Interviewer: What surface does this antibody Fv cover on Leptospira acyl-CoA thioester hydrolase? Here are the sequences.

Target: MGAVLKKSEFDFSYTFRVRYAECDAQGIVFNANYLTYFDVGITEYFRAHGLPYGESSERLGLDFHVIHCSIDFKSPARFDEEVSVYVRGGFSGVKIFWDLAVYREETPLCSASLVYACVEIPGGGLKRIPPEVARTLGLNER

Starting design: VH: QVQLVQSGAEVKKPGASVKVSCKAFGYNFTNYYMHWVRQAPGQGLEWVGWIFPGSGKTNYAQKFQGRVTMTRDTSISTAYMELSRLRSDDTAVYYCARTLPYSTAFAIWGQGTMVTVSS VL: DIQMTQSPSSVSASVGDRVTIACRASESVLLNLNWYQQRPGKAPQLLIYAIDKLESGVPSRFSGSGSGTDFTLTINSLQPEDFATYYCQQSQIYSFTFGGGTKLEIK

This is the structural model for those sequences.
């Protein structure tokens, strides 16, 4: 579900500079590196909501695995540009649904949807998103 | 080096509006939630709402819904809180506060802005 | 909204005493329970976040504990600079609520 969202529909973003190693021979960010940018955005989302990954997994006995991603590329990014990853999340059952966009200022560079499945640790069995976790991460039920 | 500097004290009459500013220094303004908290004289702390400067999205405490507007200007790293239809019980010190990088706790506080509402 | 009930509202104590302040939430909070210190005329300062984690620069005589709905701030071996008002706070993203405060005074 790669919905095209306006910047104002996201409640979180993380801004960073494009690094030289992220660019391909054409001088633009290689498409696969946008997956890394999405991971940065989601990781910083968890951190900012008081559930830093790793530490919170240990305390809560749960973890998340990527089970789906779709990406629509719109415009390239280049070395040393500032880009922002915009993040919004919802949930249903065992899944978190991430809406993502990358912007350079007001220019959309790509949009994406990404799905996490929640599992318990140890064991790896699927686990419904606990209501208190959804509330802490600001996730709306879908 | 990280700090929040607020605008100066205001004296207002009932029915007026006030707009308090909070300028951020020493960090990336768009990466952190900015909160507003008030404290009436001799009273406890009361959360007013937050803005996320990167998106401009806001969330207000129910008590202030319809009377408060939070905005920001990212070009000067400044957040604003405007409170309208002021009443005498809006007399308070108003603080801006930024969260920790890794928590929703309020780690960095502005110095506070006294808003006095009297006839 | 989650209500935060803090007790006592005030406590008198001497330097060297151990002081305990309680905070109760009307619903379970996860890890988003924080404690602040406020000296007269000053902005609040963060003491403890995530229930039991000390903020940088906070003396080890401060500690936090609890889970679910019941939380405690403990000050061991009270010092003169500890006479202040203390607030608990739940800080989930859509709702932020402070306790009513506990004023700690010299006996």

Designer: It covers a loop and strand near the N-terminus, plus neighbouring helices. All structures and outcomes here are computed predictions, not assay measurements. HC and LC mark the antibody's heavy and light chains, and unmarked residues are the target's. Numbering is sequential along each chain.

Interviewer: The first trial makes HC S103G and LC Q92E. What happens?

Designer: The serine shares a backbone hydrogen bond with R47, and the glutamine hydrogen-bonds to R135. The pair scores above the start and becomes the working design. Glycine keeps the backbone bond, while glutamate forms a salt bridge with R135. Either edit could be responsible.

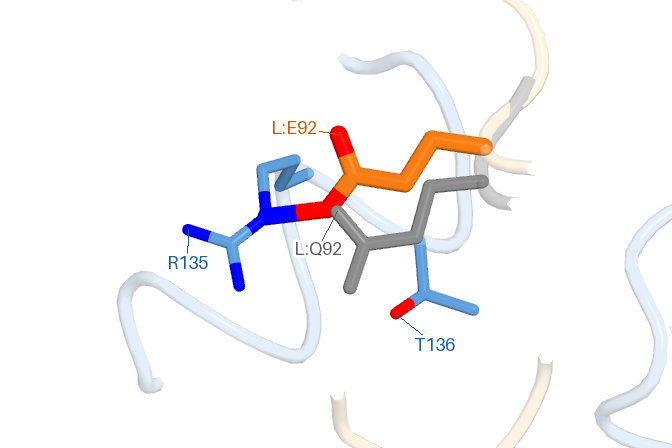
LC Q92E beside R135 and T136, with the old side chain gray, the new orange and target residues blue. The close-ups each come from a single predicted structure, whose polar contacts are dashed; the text counts only contacts that most of the models share.

Interviewer: What about HC N31D with HC Y33R?

Designer: The asparagine bonds to the T15 backbone; the tyrosine bonds to the D11 backbone and touches F12. These edits are predicted to strengthen binding, and both join the working design. Keeping those backbone bonds, aspartate adds hydrogen bonds to S13 and T15, while arginine salt-bridges D11 and bonds to H49. The richer polar network probably helps.

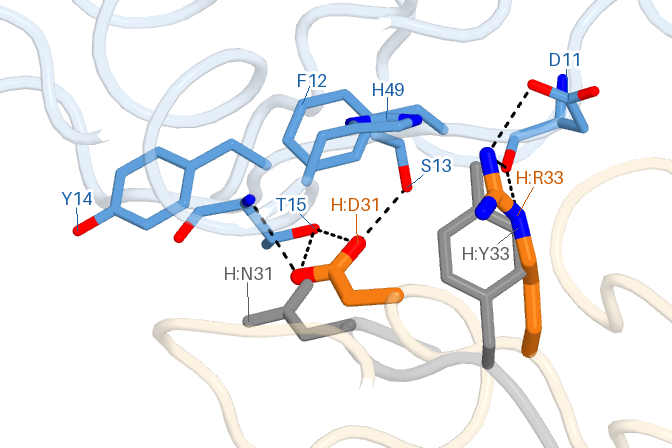
HC N31D and HC Y33R with D11, S13, T15 and H49.

Interviewer: And HC D31T with HC F52H?

Designer: The aspartate holds S13 through T15, and the phenylalanine nestles against F10 through S13 and Y86. This scores below the working design. Threonine only grazes the strand; histidine bonds to S13 but leaves F10 and Y86. Both losses may matter.

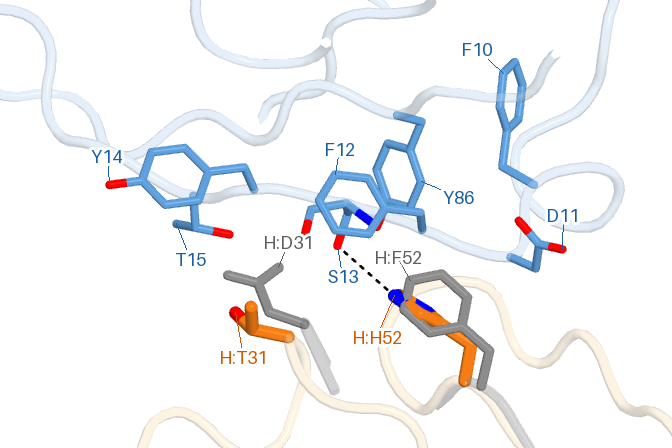
HC D31T and HC F52H with F10 through T15 and Y86.

Interviewer: Suppose HC G103S and LC E92Q restore the original residues?

Designer: The glycine bonds to R47, and the glutamate by now bonds to T136. The result scores about level, so the working design stays. Serine loses the backbone bond, while glutamine bonds to T136 and touches R135. The contacts don't settle why this pair mattered earlier.

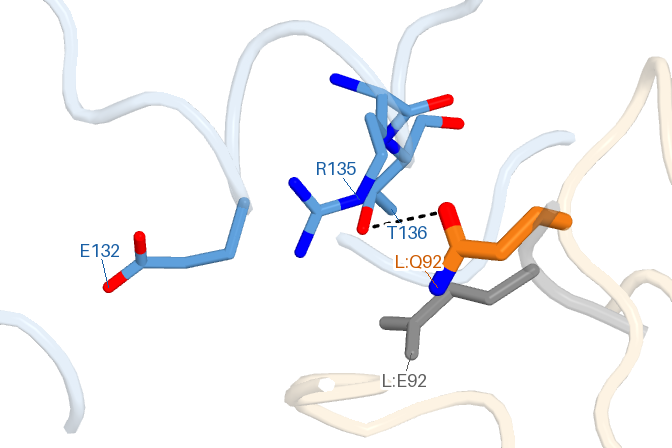
LC E92Q near E132, R135 and T136.

Interviewer: How do HC F52H and HC S55R fare?

Designer: The phenylalanine covers the patch around F12; the serine touches K7 and S8 and bonds to the F10 backbone. Binding is predicted to weaken greatly. Histidine finds no stable contact, and arginine bonds to the K7 backbone but brings two positive charges together, probably causing repulsion.

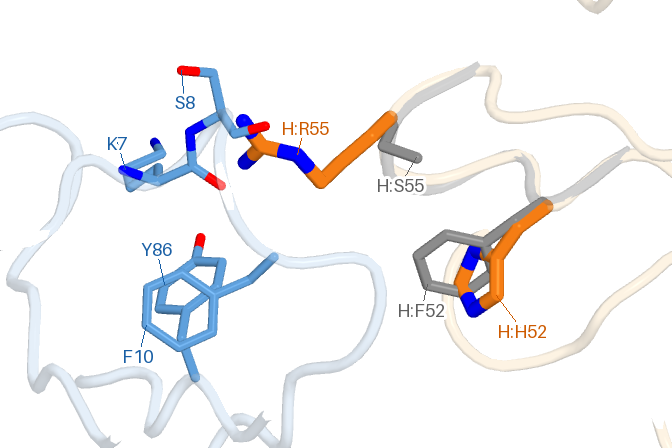
HC F52H and HC S55R near K7, S8, F10 and Y86, with the old binder overlaid on the new pose.

Interviewer: What comes of HC D31N with HC F52Y?

Designer: The aspartate bonds to S13 and T15, and the phenylalanine reaches F10 and Y86. This trial scores far below the working design. Asparagine scarcely meets the strand, and tyrosine trades those aromatic neighbours for bonds to S13, apparently a poor exchange.

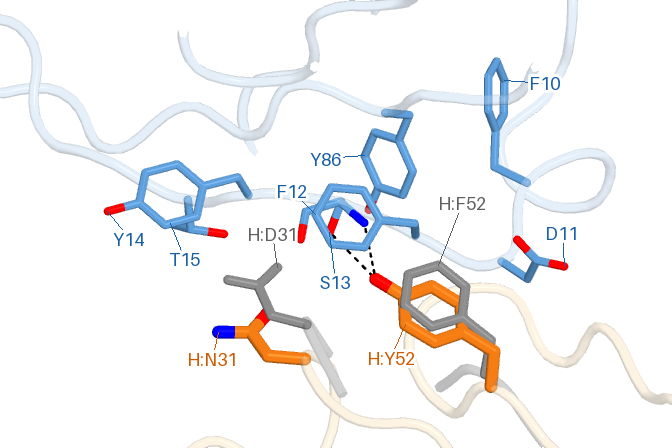
HC D31N and HC F52Y with F10 through T15 and Y86.

Interviewer: And HC Y102F with HC G103P?

Designer: The tyrosine rests against R47, whose backbone bonds to the glycine. The pair is predicted to weaken binding sharply. Phenylalanine keeps R47 and adds G50 and P52, but proline loses steady contact. Its ring restricts the backbone and removes the amide hydrogen, a plausible cause.

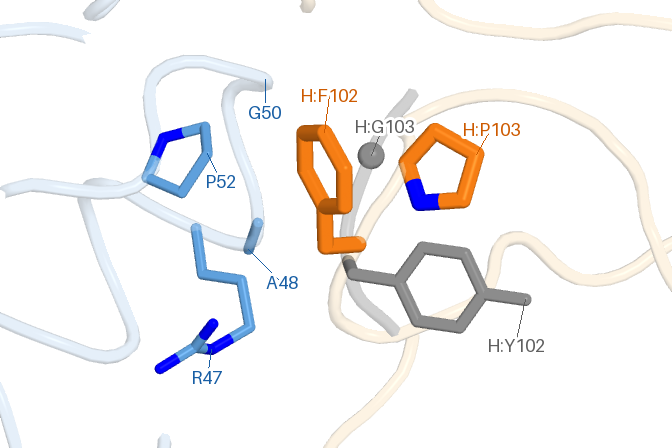
HC Y102F and HC G103P beside R47, A48, G50 and P52.

Interviewer: What if HC F52Y accompanies LC E92Q?

Designer: The phenylalanine sits against F10 through S13 and Y86, the glutamate against T136. This scores far below the working design. Glutamine bonds to R135 and T136, but tyrosine leaves F10 and Y86, and HC D31 loses S13 and Y14. Since glutamine was tolerated earlier, tyrosine is the likelier cause.

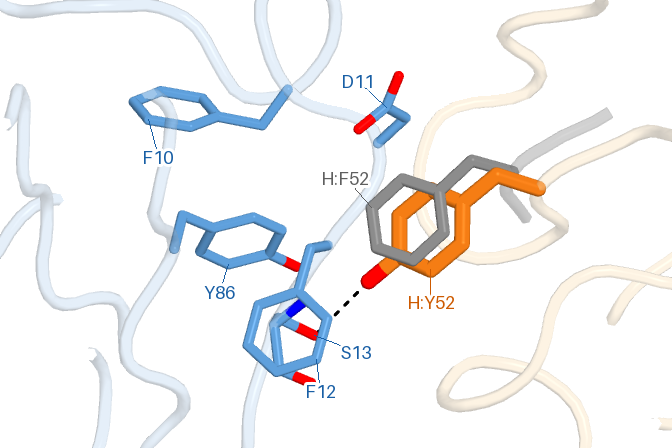
HC F52Y with F10 through S13 and Y86.

Interviewer: And HC F52Y with HC G103W?

Designer: The old residues contact the F12 patch and the R47 backbone, respectively. Binding is predicted to weaken greatly. No reliable bound arrangement emerges, so contacts cannot explain the result.

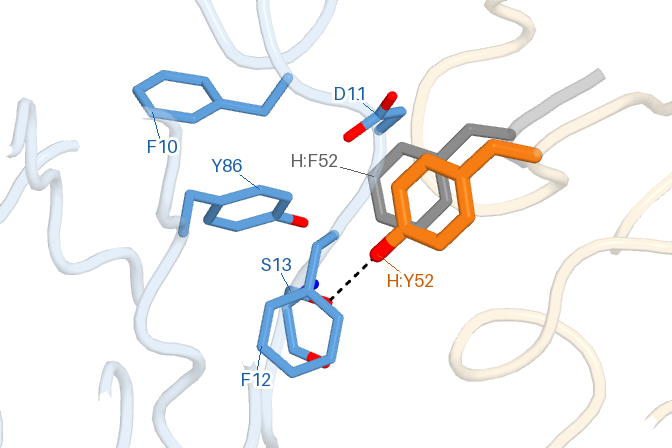
HC F52Y shown with F10, F12 and Y86.

Interviewer: How about HC G103S with LC I93F?

Designer: The glycine bonds to R47, and the isoleucine leans on R135. Predicted binding is essentially unchanged, and neither edit is kept. Serine only brushes the target, while phenylalanine reaches D11, H49 and G138. Both may be tolerated, or their effects may cancel.

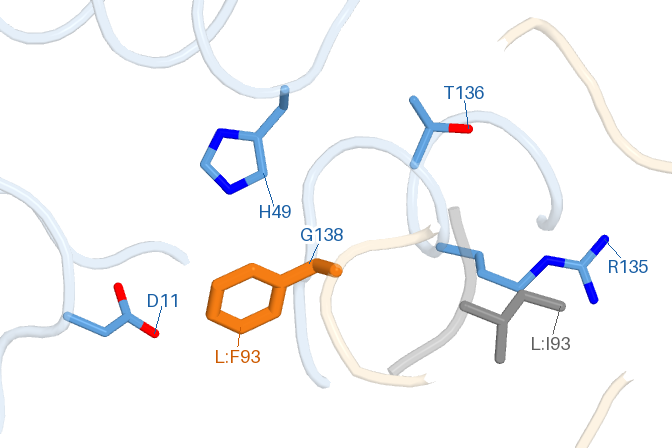
LC I93F among D11, H49, R135 and G138, with the old binder overlaid on the new pose.

Interviewer: What do HC S55N and HC K57Y do?

Designer: The serine fits against K7, S8 and F10, and the lysine salt-bridges D11. Together the edits score far below the working design. Asparagine bonds to the K7 and F10 backbones but loses S8. Tyrosine touches D11 without complementing its charge, which may be costly.

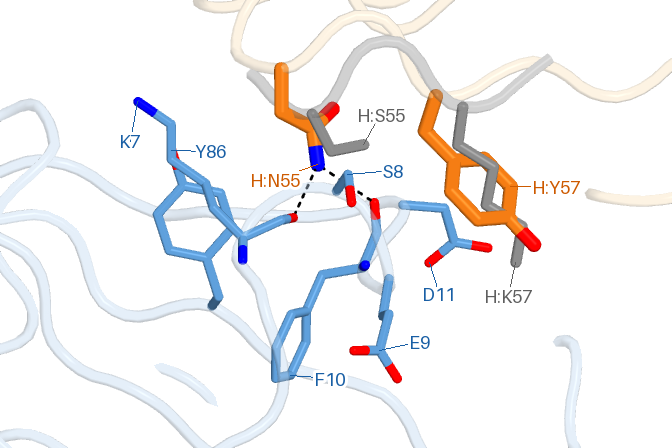
HC S55N and HC K57Y along K7 through D11.

Interviewer: And HC F52P with LC I93E?

Designer: The phenylalanine spans its patch around F12, and the isoleucine touches R135. These edits are predicted to weaken binding severely. Proline retains only D11, and glutamate meets G138 without pairing with R135. Losing the broad aromatic face probably hurts.

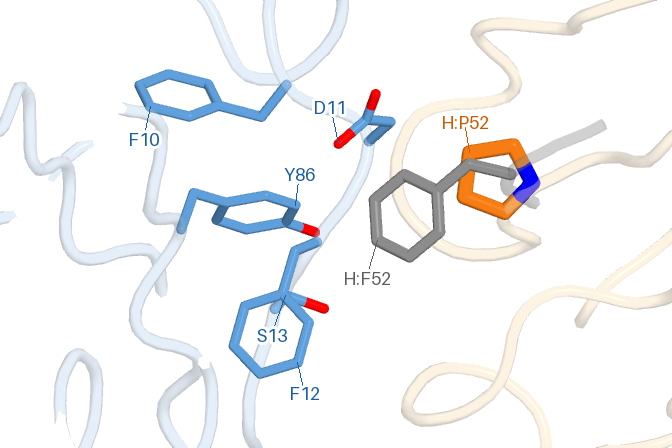
HC F52P with F10 through S13 and Y86.

Interviewer: What follows from LC E92I and LC Y94T?

Designer: The glutamate bonds to T136, and the tyrosine lies against G138. The pair scores below the working design. Isoleucine touches R135, but its side chain cannot hydrogen-bond, and threonine seems too short to hold G138.

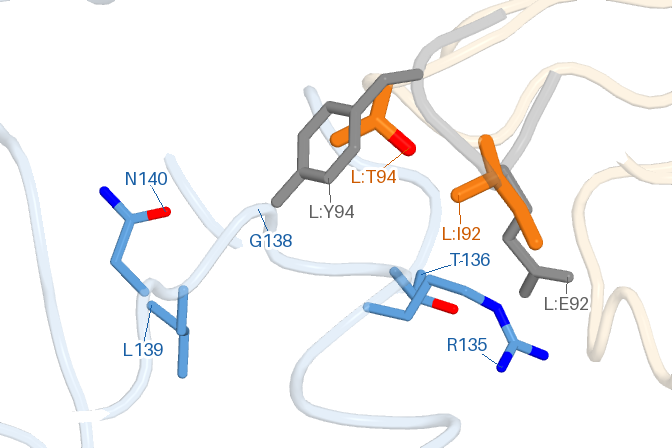
LC E92I and LC Y94T near R135, T136 and G138.

Interviewer: How about HC W50R with LC I93Q?

Designer: The tryptophan contacts D11, the isoleucine R135. This is predicted to weaken binding. Arginine gains a salt bridge to D11, but glutamine hardly reaches R135, and HC N28 and HC D31 lose strand contacts. With HC R33 and HC K57 nearby, D11 may need no further positive partner.

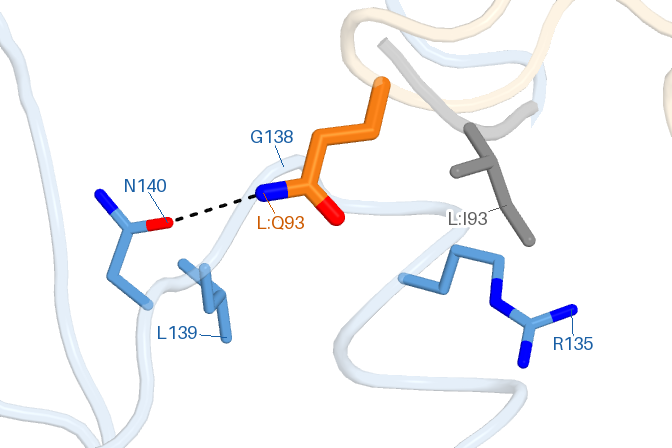
LC I93Q near R135 and G138, with the old binder overlaid on the new pose.

Interviewer: And HC P101N with LC S28T?

Designer: The proline skims R47 and A48, and the serine skims R135. The trial scores below the working design. Asparagine remains peripheral, while threonine's backbone bonds to R135. These contacts don't explain the drop; perhaps proline helps shape its loop.

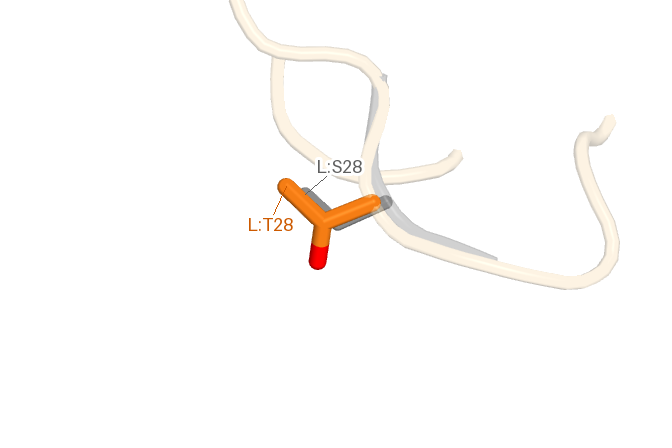
LC S28T, with no target residue close enough to draw.

Interviewer: Which design is best overall?

Designer: The one carrying HC N31D, HC Y33R, HC S103G and LC Q92E. It scores far above the start, with a confidently predicted interface.

Final design: VH: QVQLVQSGAEVKKPGASVKVSCKAFGYNFTDYRMHWVRQAPGQGLEWVGWIFPGSGKTNYAQKFQGRVTMTRDTSISTAYMELSRLRSDDTAVYYCARTLPYGTAFAIWGQGTMVTVSS VL: DIQMTQSPSSVSASVGDRVTIACRASESVLLNLNWYQQRPGKAPQLLIYAIDKLESGVPSRFSGSGSGTDFTLTINSLQPEDFATYYCQQSEIYSFTFGGGTKLEIK

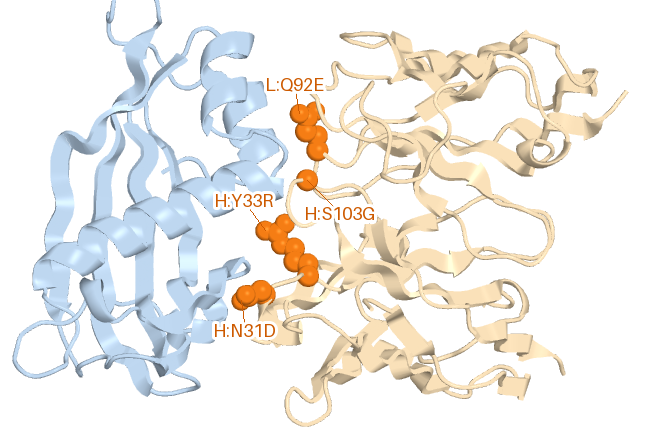
The final complex, with the target pale blue, the binder pale orange and changed side chains as orange spheres.

Interviewer: So what does this target want?

Designer: The predictions favor aspartate at HC 31 for S13 and T15, positive side chains at HC 33 and HC 57 around D11, phenylalanine at HC 52 against F10, F12 and Y86, and a small serine at HC 55. Beside R47, HC 103 suits glycine or serine. LC 92 suits glutamate or glutamine for bonding to T136, and tyrosine at LC 94 reaches G138.

They disfavor replacing HC F52, even with tyrosine, placing positive charge beside K7, and putting proline or tryptophan at HC 103. Because the edits come in pairs, these individual preferences remain inferences.